# Fitting a nanobody to the helices of an ACT domain

How do you grip a surface where an exposed aromatic ring sits among charged side chains? The ring favors a greasy cover, while its neighbors need either water or polar partners. That is the problem posed by a largely helical site on our target, an ACT domain-containing protein from a Phycisphaerae bacterium.

Target sequence: MAEIRQHIVAEVHDEAGKLSELTDRIKFAGVNIQAMCGWSEKGRGHVMFLTDDNDKAVEAIGPVVDNVRTEEVVCVMVPNRPGALSEVAHKVGDIGIFIKAIYAGPDDETEAMIILSTDNNARAVAEIA

Starting nanobody: QVQLQESGGGLVQAGGSLRLSCAASGRIRGIQMIGWFRQAPGKEREFVATIFLDVGLTYYTDSVKGRFTISRDNAKNTVYLQMNSLKPDDTAVYYCAAQSAMAFEGFPLMDDVYWGQGTQVTVSS

Backbone model:
């Protein structure tokens, strides 16, 4: 139900077309993006990727990003129904764990993937499980 | 616009070799990657091999490693896929694809992947 994985965190010069450039490079390296999230802050772009081969993805995008690294995250498969995300957030938040980032991966008719970066991922996994 | 012209497909016996070519023309300044994808009957198009022209890196799907080699002609905008030790499972339409980083004044790059028309490779057993 919940597990620790790694995702990619990249920082880029915030310009038009950069996200497409990153996703194209990952595709042309033969790597699938399972989830992603991006935002812009103070003229810089930030992107997080969950992929099926982070090493290849990092190598492929490295030449065109300002910074790239991998970080641990918690991946949770939840029922695809109203309130499922709120339940996870309450479990983690009620014991004082700080959620640094949260984003959604692909879903199907029965399940959805939720990705959490927290200040204590091991404890978060134990609480959700 | 970038135009891609594949050549080199055909019928070959298992264990044989073919060399595919992908010639890029048109507005070719800024092409970052040229790769090969293939689609067998009843299956989805899948990644085969790519060369990243800006950094010289190459990538291959696992099933072709050691048998296929992607390369470029230093003097031309042409990329080759040398396919050795061909197997019946390699039978597919092979597509050349290129990604170009083109930006028009003030407009973001949209989907800028260009595809060739494909070339049939048939490996008989």
């Amino acid at each position: 139900m919940a597990e620790i994985r790694q995702h990619i965190v990249a920082e880029v010069h915030d310009e038009a077309g950069k996200l497409s450039e990153l996703t194209d490079r990952i595709k042309f390296a033969g790597v699938n993006i399972q989830a992603m999230c991006g935002w812009s802050e103070k003229g810089r772009g930030h992107v997080m990727f969950l992929t099926d081969d982070n090493d290849k993805a990092v190598e492929a995008i490295g030449p065109v990003v300002d910074n790239v690294r991998t970080e641990e995250v918690v991946c949770v498969m939840v029922p695809n129904r109203p309130g499922a995300l709120s339940e996870v957030a309450h479990k983690v938040g009620d014991i004082g764990i700080f959620i640094k980032a949260i984003y959604a991966g692909p879903d199907d008719e029965t399940e959805a993937m939720i990705i959490l970066s927290t200040d204590n991922n091991a404890r978060a996994v134990a609480e959700i499980a | 616009q970038v135009q891609l012209q594949e050549s080199g497909g055909g019928l070959v016996q298992a264990g044989g070799s073919l060399r595919l070519s992908c010639a890029a023309s048109g507005r070719i300044r800024g092409i970052q990657m040229i790769g090969w994808f293939r689609q067998a009957p009843g299956k989805e198009r899948e990644f085969v091999a790519t060369i990243f022209l800006d950094v010289g890196l190459t990538y291959y799907t696992d099933s072709v490693k050691g048998r296929f080699t992607i390369s470029r002609d230093n003097a031309k905008n042409t990329v080759y896929l040398q396919m050795n030790s061909l197997k019946p499972d390699d039978t597919a339409v092979y597509y050349c694809a290129a990604q170009s980083a083109m930006a028009f004044e003030g407009f973001p790059l949209m989907d800028d992947v260009y595809w060739g028309q494909g070339t049939q490779v048939t490996v008989s057993s």

Every structure and binding outcome here comes from computational prediction, not measurement. Each round makes one or more swaps in the parent, the best design so far, and is judged against it. Numbering runs sequentially along each chain and follows no antibody scheme. Residues belong to the nanobody unless marked as the target's.

## Round 1: M33E, G35Y and D54G

Problem: What happens with M33E and G35Y in the first binding loop, CDR1, plus D54G in CDR2?

Solution: The trio is predicted to diminish binding sharply. In the parent, M33 lies against target D24, R25 and F28, G35 grazes that same phenylalanine, and D54 forms a salt bridge with target R25. The variant cannot be placed reliably. Added charge, crowding and the missing bridge are all plausible causes.

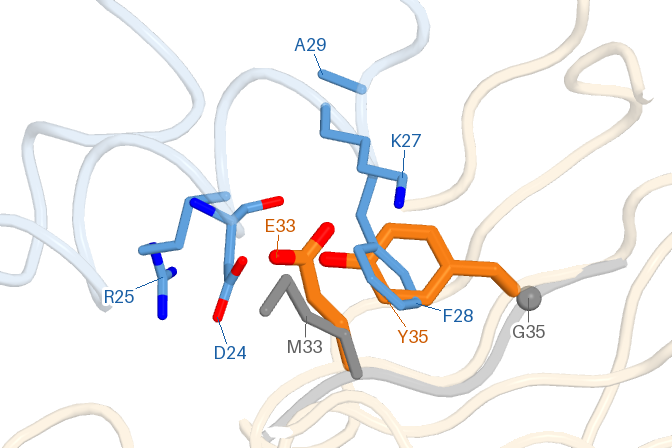
M33E and G35Y on the parent's pose near target D24, R25 and F28, with old side chains gray, new ones orange and target residues blue. In every panel, a dashed line is a polar contact in that particular model; the discussion ignores those that don't recur across predictions.

## Round 2: D111S

Problem: How does the CDR3 swap D111S, from an acid to a small alcohol, fare?

Solution: The variant is more likely to bind, by the model, and becomes the parent. D111 has no consistent partner, whereas S111 touches target S20 and E21 and hydrogen-bonds to target D24. A101 also gains contact with target E21. Removing a negative charge probably lets the loop approach this acidic patch.

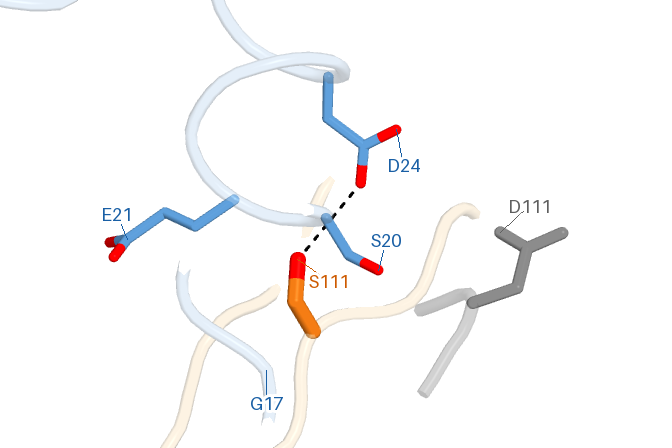
D111S near target S20, E21 and D24, with the old binder laid onto the new pose.

## Round 3: V55I and F104P

Problem: What comes of pairing V55I in CDR2 with F104P in CDR3?

Solution: The pair is predicted to boost binding, and both swaps carry forward. Position 55 rests on target P63 before and after, and neither residue at 104 holds a lasting target contact. Isoleucine adds nonpolar surface and proline restricts a loop's motion, but the contacts do not explain the gain.

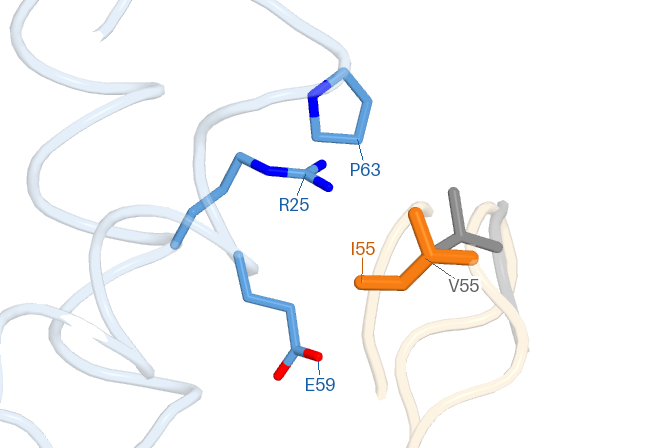
V55I beside target R25, E59 and P63.

## Round 4: T50K and S111D

Problem: What if CDR2 takes T50K while S111D restores the acid in CDR3?

Solution: By the model, this design is far less likely to bind, and it is dropped. The parent's T50 sits against target F28 and hydrogen-bonds to its backbone, while S111 touches target E21. No dependable pose emerges for the variant. Lysine may be too long for threonine's place, and aspartate may bring back repulsion.

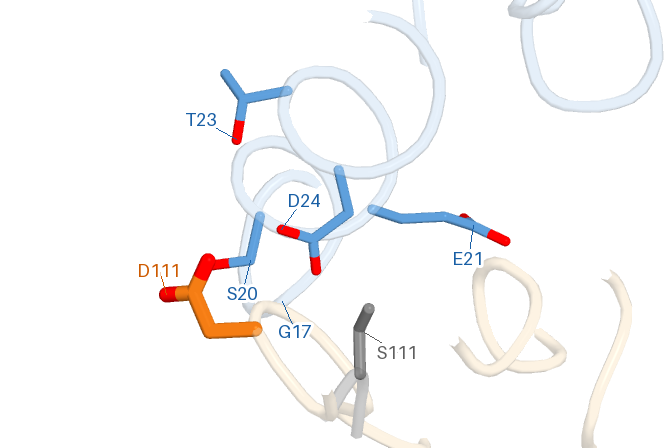
S111D on the parent's pose, near target S20, E21 and D24.

## Round 5: Q99L

Problem: How does CDR3 respond when Q99L replaces an amide with a hydrocarbon branch?

Solution: The swap is predicted to diminish binding greatly, so Q99 stays. Glutamine contacts target D24 and F28, while leucine contacts target D24 and R25. A greasy group may be a poor neighbor for two charges, though this small shift in contacts hardly accounts for so large a drop.

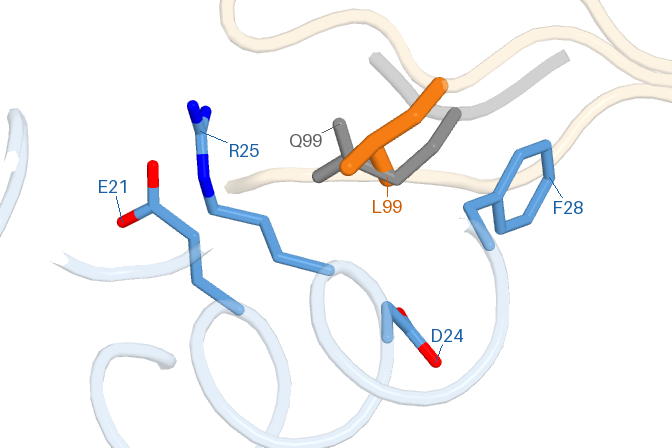
Q99L among target E21, D24, R25 and F28.

## Round 6: D54P

Problem: What does D54P do in CDR2?

Solution: It leaves the nanobody much less likely to bind, by the model, and is discarded. Proline cannot make D54's salt bridge to target R25, and the variant has no trustworthy placement. The lost charge may be responsible, as may proline's constraint on the backbone.

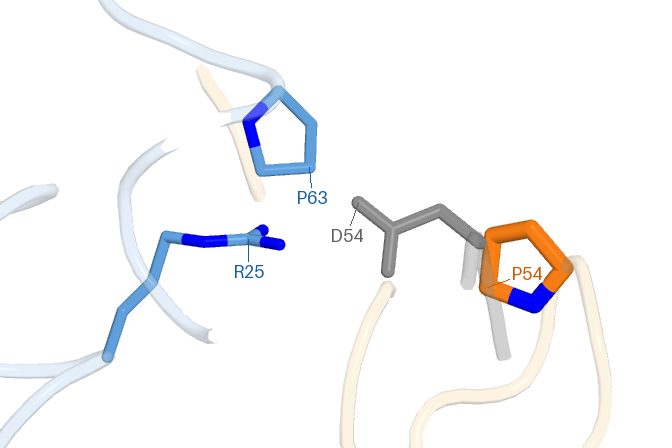
D54P on the parent's pose, with target R25 and P63.

## Round 7: L109S and V113T

Problem: What follows when L109S and V113T put two hydroxyl groups into CDR3?

Solution: Together they are predicted to diminish binding steeply, and the parent stands. Its L109 lies along target G17, K18 and E21, and its V113 meets target D24 and F28. The variant's pose is uncertain. Losing nonpolar cover could be costly, but this round cannot say at which position.

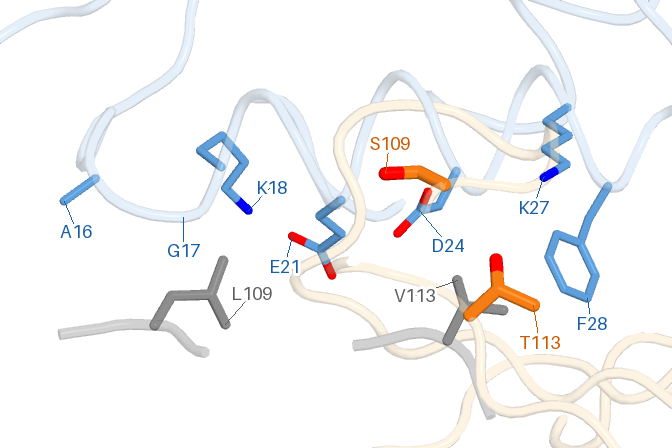
L109S and V113T on the parent's pose, near target K18, E21, D24 and F28.

## Round 8: M33I, L57K and A101R

Problem: How does one swap per loop play out, with M33I in CDR1, L57K in CDR2 and A101R in CDR3?

Solution: The combination is predicted to boost binding and becomes the new parent. I33 keeps methionine's contacts with target R25 and F28. K57 and R101 retain their predecessors' packing and add salt bridges to target E59 and E21, respectively, and I55 now reaches target E59 too.

In exchange, R101 sits near the like-charged target K18, Q32 loses a hydrogen bond to target R25, and Q99 leaves target D24. The new charge pairs plausibly outweigh these costs, although no swap is tested alone.

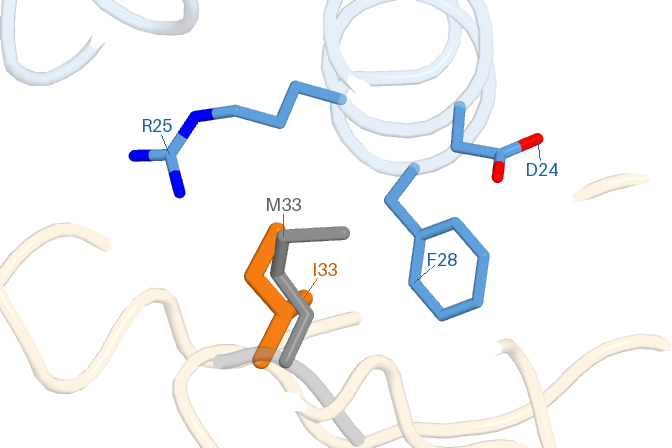
M33I beside target D24, R25 and F28.

## Round 9: T50M, Q99I and S111N

Problem: Where do T50M in CDR2 and Q99I and S111N in CDR3 take the design?

Solution: The model finds it far less likely to bind, so none is kept. In the parent, T50 hydrogen-bonds to the backbone of target F28, Q99 only brushes the target, and S111 touches target E21. The variant finds no convincing pose. Methionine's lack of a hydroxyl is one possible cause among several.

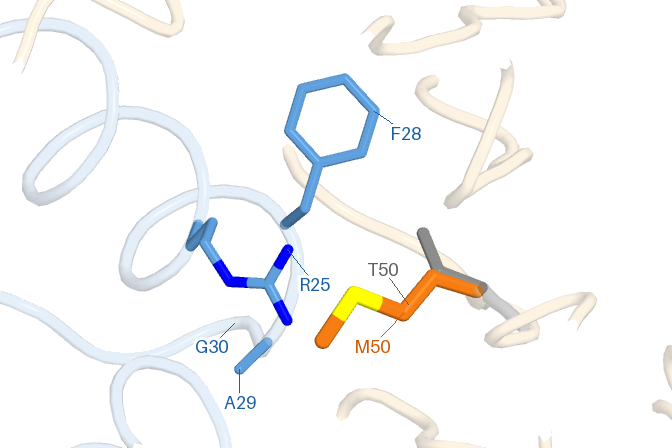
T50M on the parent's pose, near target F28, A29 and G30.

## Round 10: L109S

Problem: What does the CDR3 swap L109S do by itself?

Solution: Predicted binding is about unchanged, and the parent keeps L109. Leucine's packing against target E15, K18 and E21 gives way to a hydrogen bond from serine to target E15, while I55 loses target E59. This tolerance casts suspicion on V113T in round 7, although the parent has changed since then.

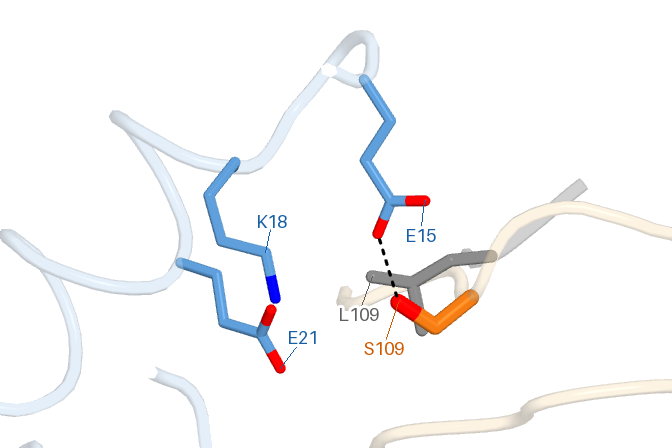
L109S with target E15, K18 and E21.

## Round 11: T50F

Problem: What is the effect of T50F, which adds an aromatic ring to CDR2?

Solution: This single swap is predicted to diminish binding severely and is rejected. Phenylalanine cannot supply threonine's side-chain hydrogen bond to the backbone of target F28, and no reliable complex emerges. The position seems to need a small side chain, a hydroxyl, or both.

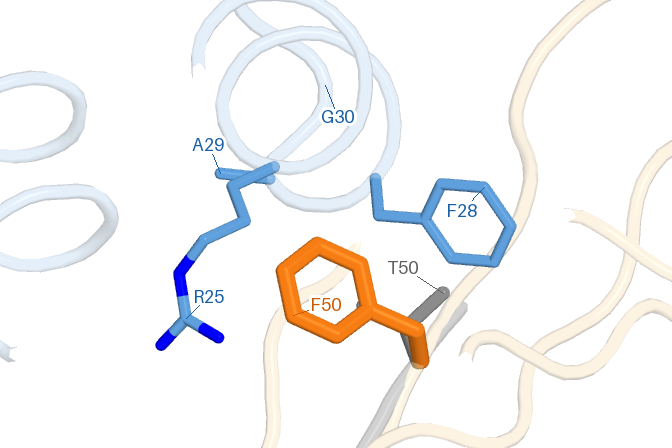
T50F on the parent's pose, beside target F28, A29 and G30.

## Round 12: L109E

Problem: Does a negative charge in CDR3, through L109E, change the picture?

Solution: The variant is about as likely to bind as the parent, by the model, and is not adopted. Leucine touches target E15, K18 and E21, whereas glutamate settles on no partner. Those contacts apparently contribute little.

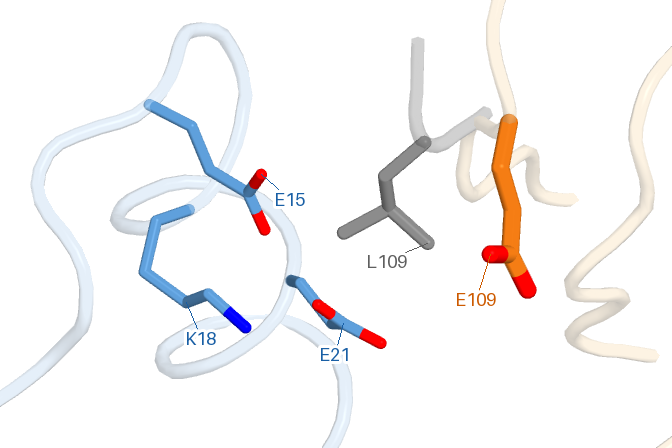
L109E near target E15, K18 and E21.

## Round 13: F52D

Problem: What happens when F52D trades a CDR2 ring for an acid?

Solution: Binding becomes far less likely, by the model, so F52 remains. The ring spans target R25, F28, A29 and A60, while aspartate offers only a salt bridge to target R25. Elsewhere, Q99 gains packing and S111 a hydrogen bond with target D24. These additions seem unable to replace the ring's broad coverage.

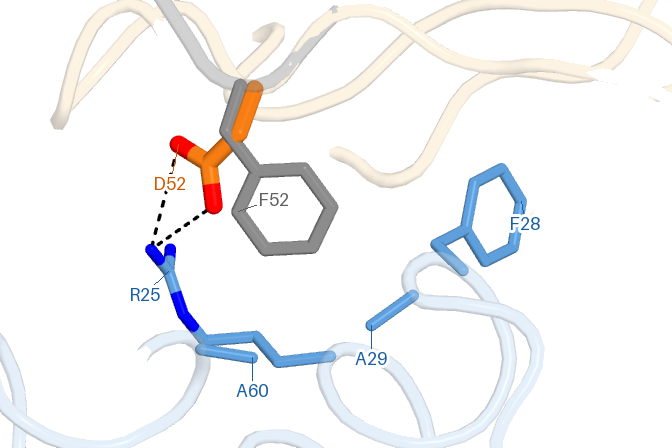
F52D among target R25, F28, A29 and A60.

## Round 14: S111H

Problem: How does S111H, a larger polar residue in CDR3, compare?

Solution: Predicted binding holds roughly level, and the parent keeps serine. S111 touches only target E21, while histidine also reaches target S20 and D24, hydrogen-bonding to the latter. Q32 regains its hydrogen bond to target R25 as well. Avoiding an acid at 111 may matter more than adding contacts.

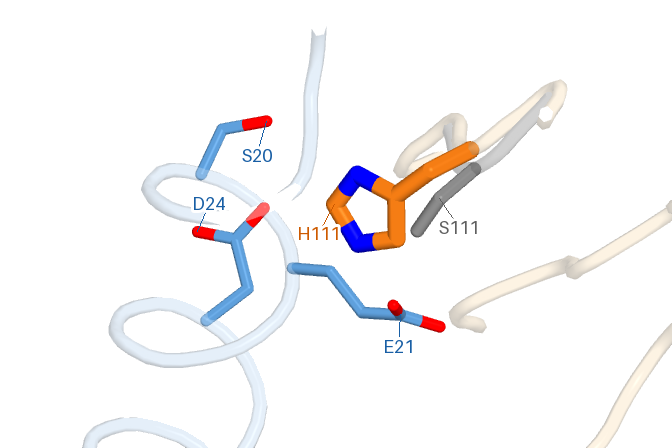
S111H with target S20, E21 and D24.

## Round 15: Q32E, F52Y and Y59L

Problem: What results from Q32E in CDR1 alongside F52Y and Y59L in CDR2?

Solution: The set is predicted to diminish binding heavily and is left behind. Q32 merely skims target R25, but E32 lands near the like-charged target E21. Y52 hydrogen-bonds to the backbone of target R25 and A29 yet gives up packing against target F28. L59 loses tyrosine's hydrogen bond to target E59 and its contact with target K56.

Other contacts shift too: D62 gains a salt bridge to target K56, for example, while F37 loses target K27. The blame cannot be assigned to any one swap.

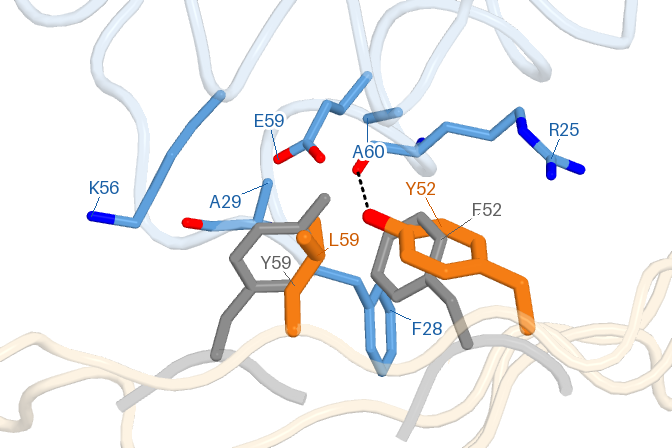
F52Y and Y59L near target R25, F28, A29, K56 and E59.

## Round 16: T50L and I55N

Problem: How do two CDR2 swaps, T50L and I55N, fare together?

Solution: By the model, the variant is much less likely to bind, and the parent is retained. Leucine removes T50's hydrogen bond to the backbone of target F28, and asparagine puts a polar amide where I55 leans on target E59 and P63. No pose is dependable, as with every earlier variant that replaces T50, though I55N may contribute.

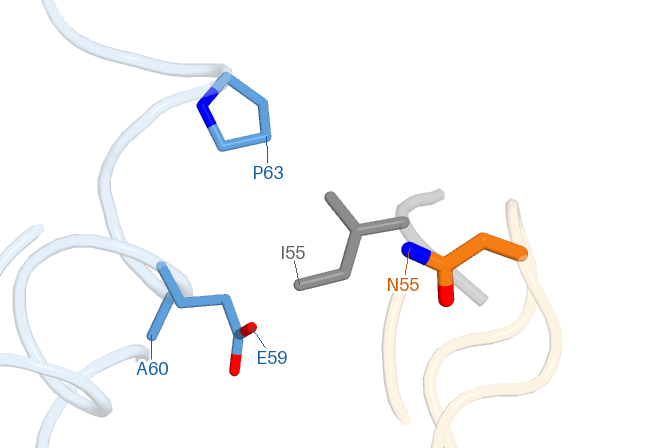
I55N on the parent's pose, beside target E59, A60 and P63.

## Round 17: F52W and L109V

Problem: What about a larger ring in CDR2, F52W, with a shorter branch in CDR3, L109V?

Solution: These swaps are predicted to diminish binding, and neither carries forward. W52 keeps phenylalanine's partners, target R25, F28, A29 and A60. V109 holds target E15 but loses target K18 and E21, and I55 slips off target E59. Because position 109 tolerates other swaps, tryptophan's bulk is the likelier cause, but that remains an inference.

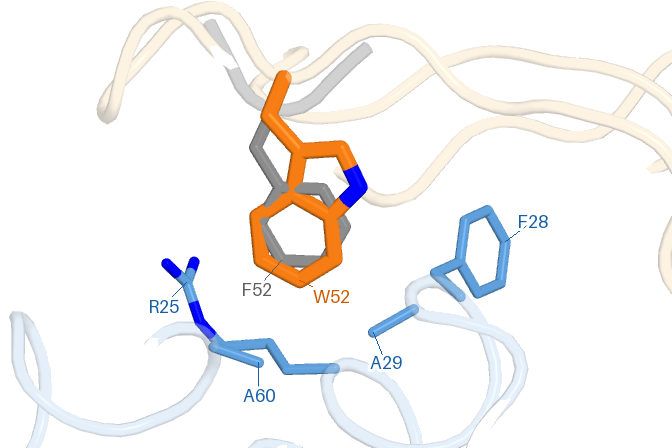
F52W among target R25, F28, A29 and A60.

## Round 18: I55R, A97L and V113L

Problem: What do three larger side chains do, with I55R in CDR2 and A97L and V113L in CDR3?

Solution: They make binding far less likely, by the model, and are set aside. R55 keeps target P63 but loses target E59, forming no salt bridge. L97 and L113 still meet target F28, though position 113 loses target D24, which Q99 picks up. S111 also leaves target E21. Extra bulk around the target's ring may displace CDR3, but the swaps cannot be separated.

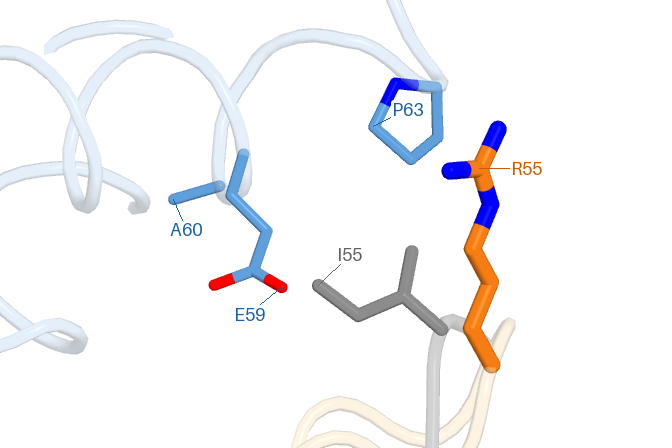
I55R near target E59, A60 and P63.

## The resulting design

The best design is the one from round 8, carrying M33I, V55I, L57K, A101R, F104P and D111S. By the model, it is far more likely to bind than the starting nanobody, and its interface is predicted with confidence.

Final nanobody: QVQLQESGGGLVQAGGSLRLSCAASGRIRGIQIIGWFRQAPGKEREFVATIFLDIGKTYYTDSVKGRFTISRDNAKNTVYLQMNSLKPDDTAVYYCAAQSRMAPEGFPLMSDVYWGQGTQVTVSS

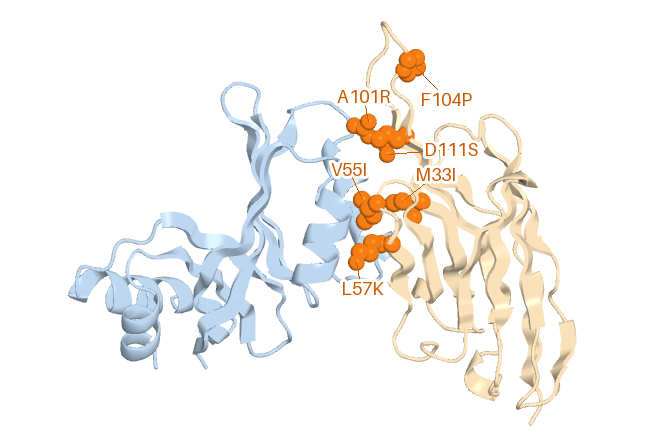
The whole final complex, with the target pale blue, the binder pale orange and side chains that differ from the start as orange spheres.

## What this target wants

The predictions favor a close, mostly nonpolar enclosure for target F28, built from I33, T50, F52, A97, V113 and the framework rings F37 and F47. The clearest preferences are a small threonine at 50, hydrogen-bonded to the target backbone, and a broadly packed phenylalanine at 52.

Around that core, they favor complementary charges: D54 for target R25, K57 for target E59 and R101 for target E21, with the last two supported only as part of a combined change. I55 covers target P63, and Y59 hydrogen-bonds to target E59. Serine or histidine suits 111, while 109 accepts leucine, serine or glutamate about equally.

The predictions argue against larger residues at 50, acids at 52 or 111, proline at 54 and leucine at 99. More tentatively, they discourage added bulk or polarity in the enclosure around target F28. New salt bridges look most useful where they leave the existing packing intact.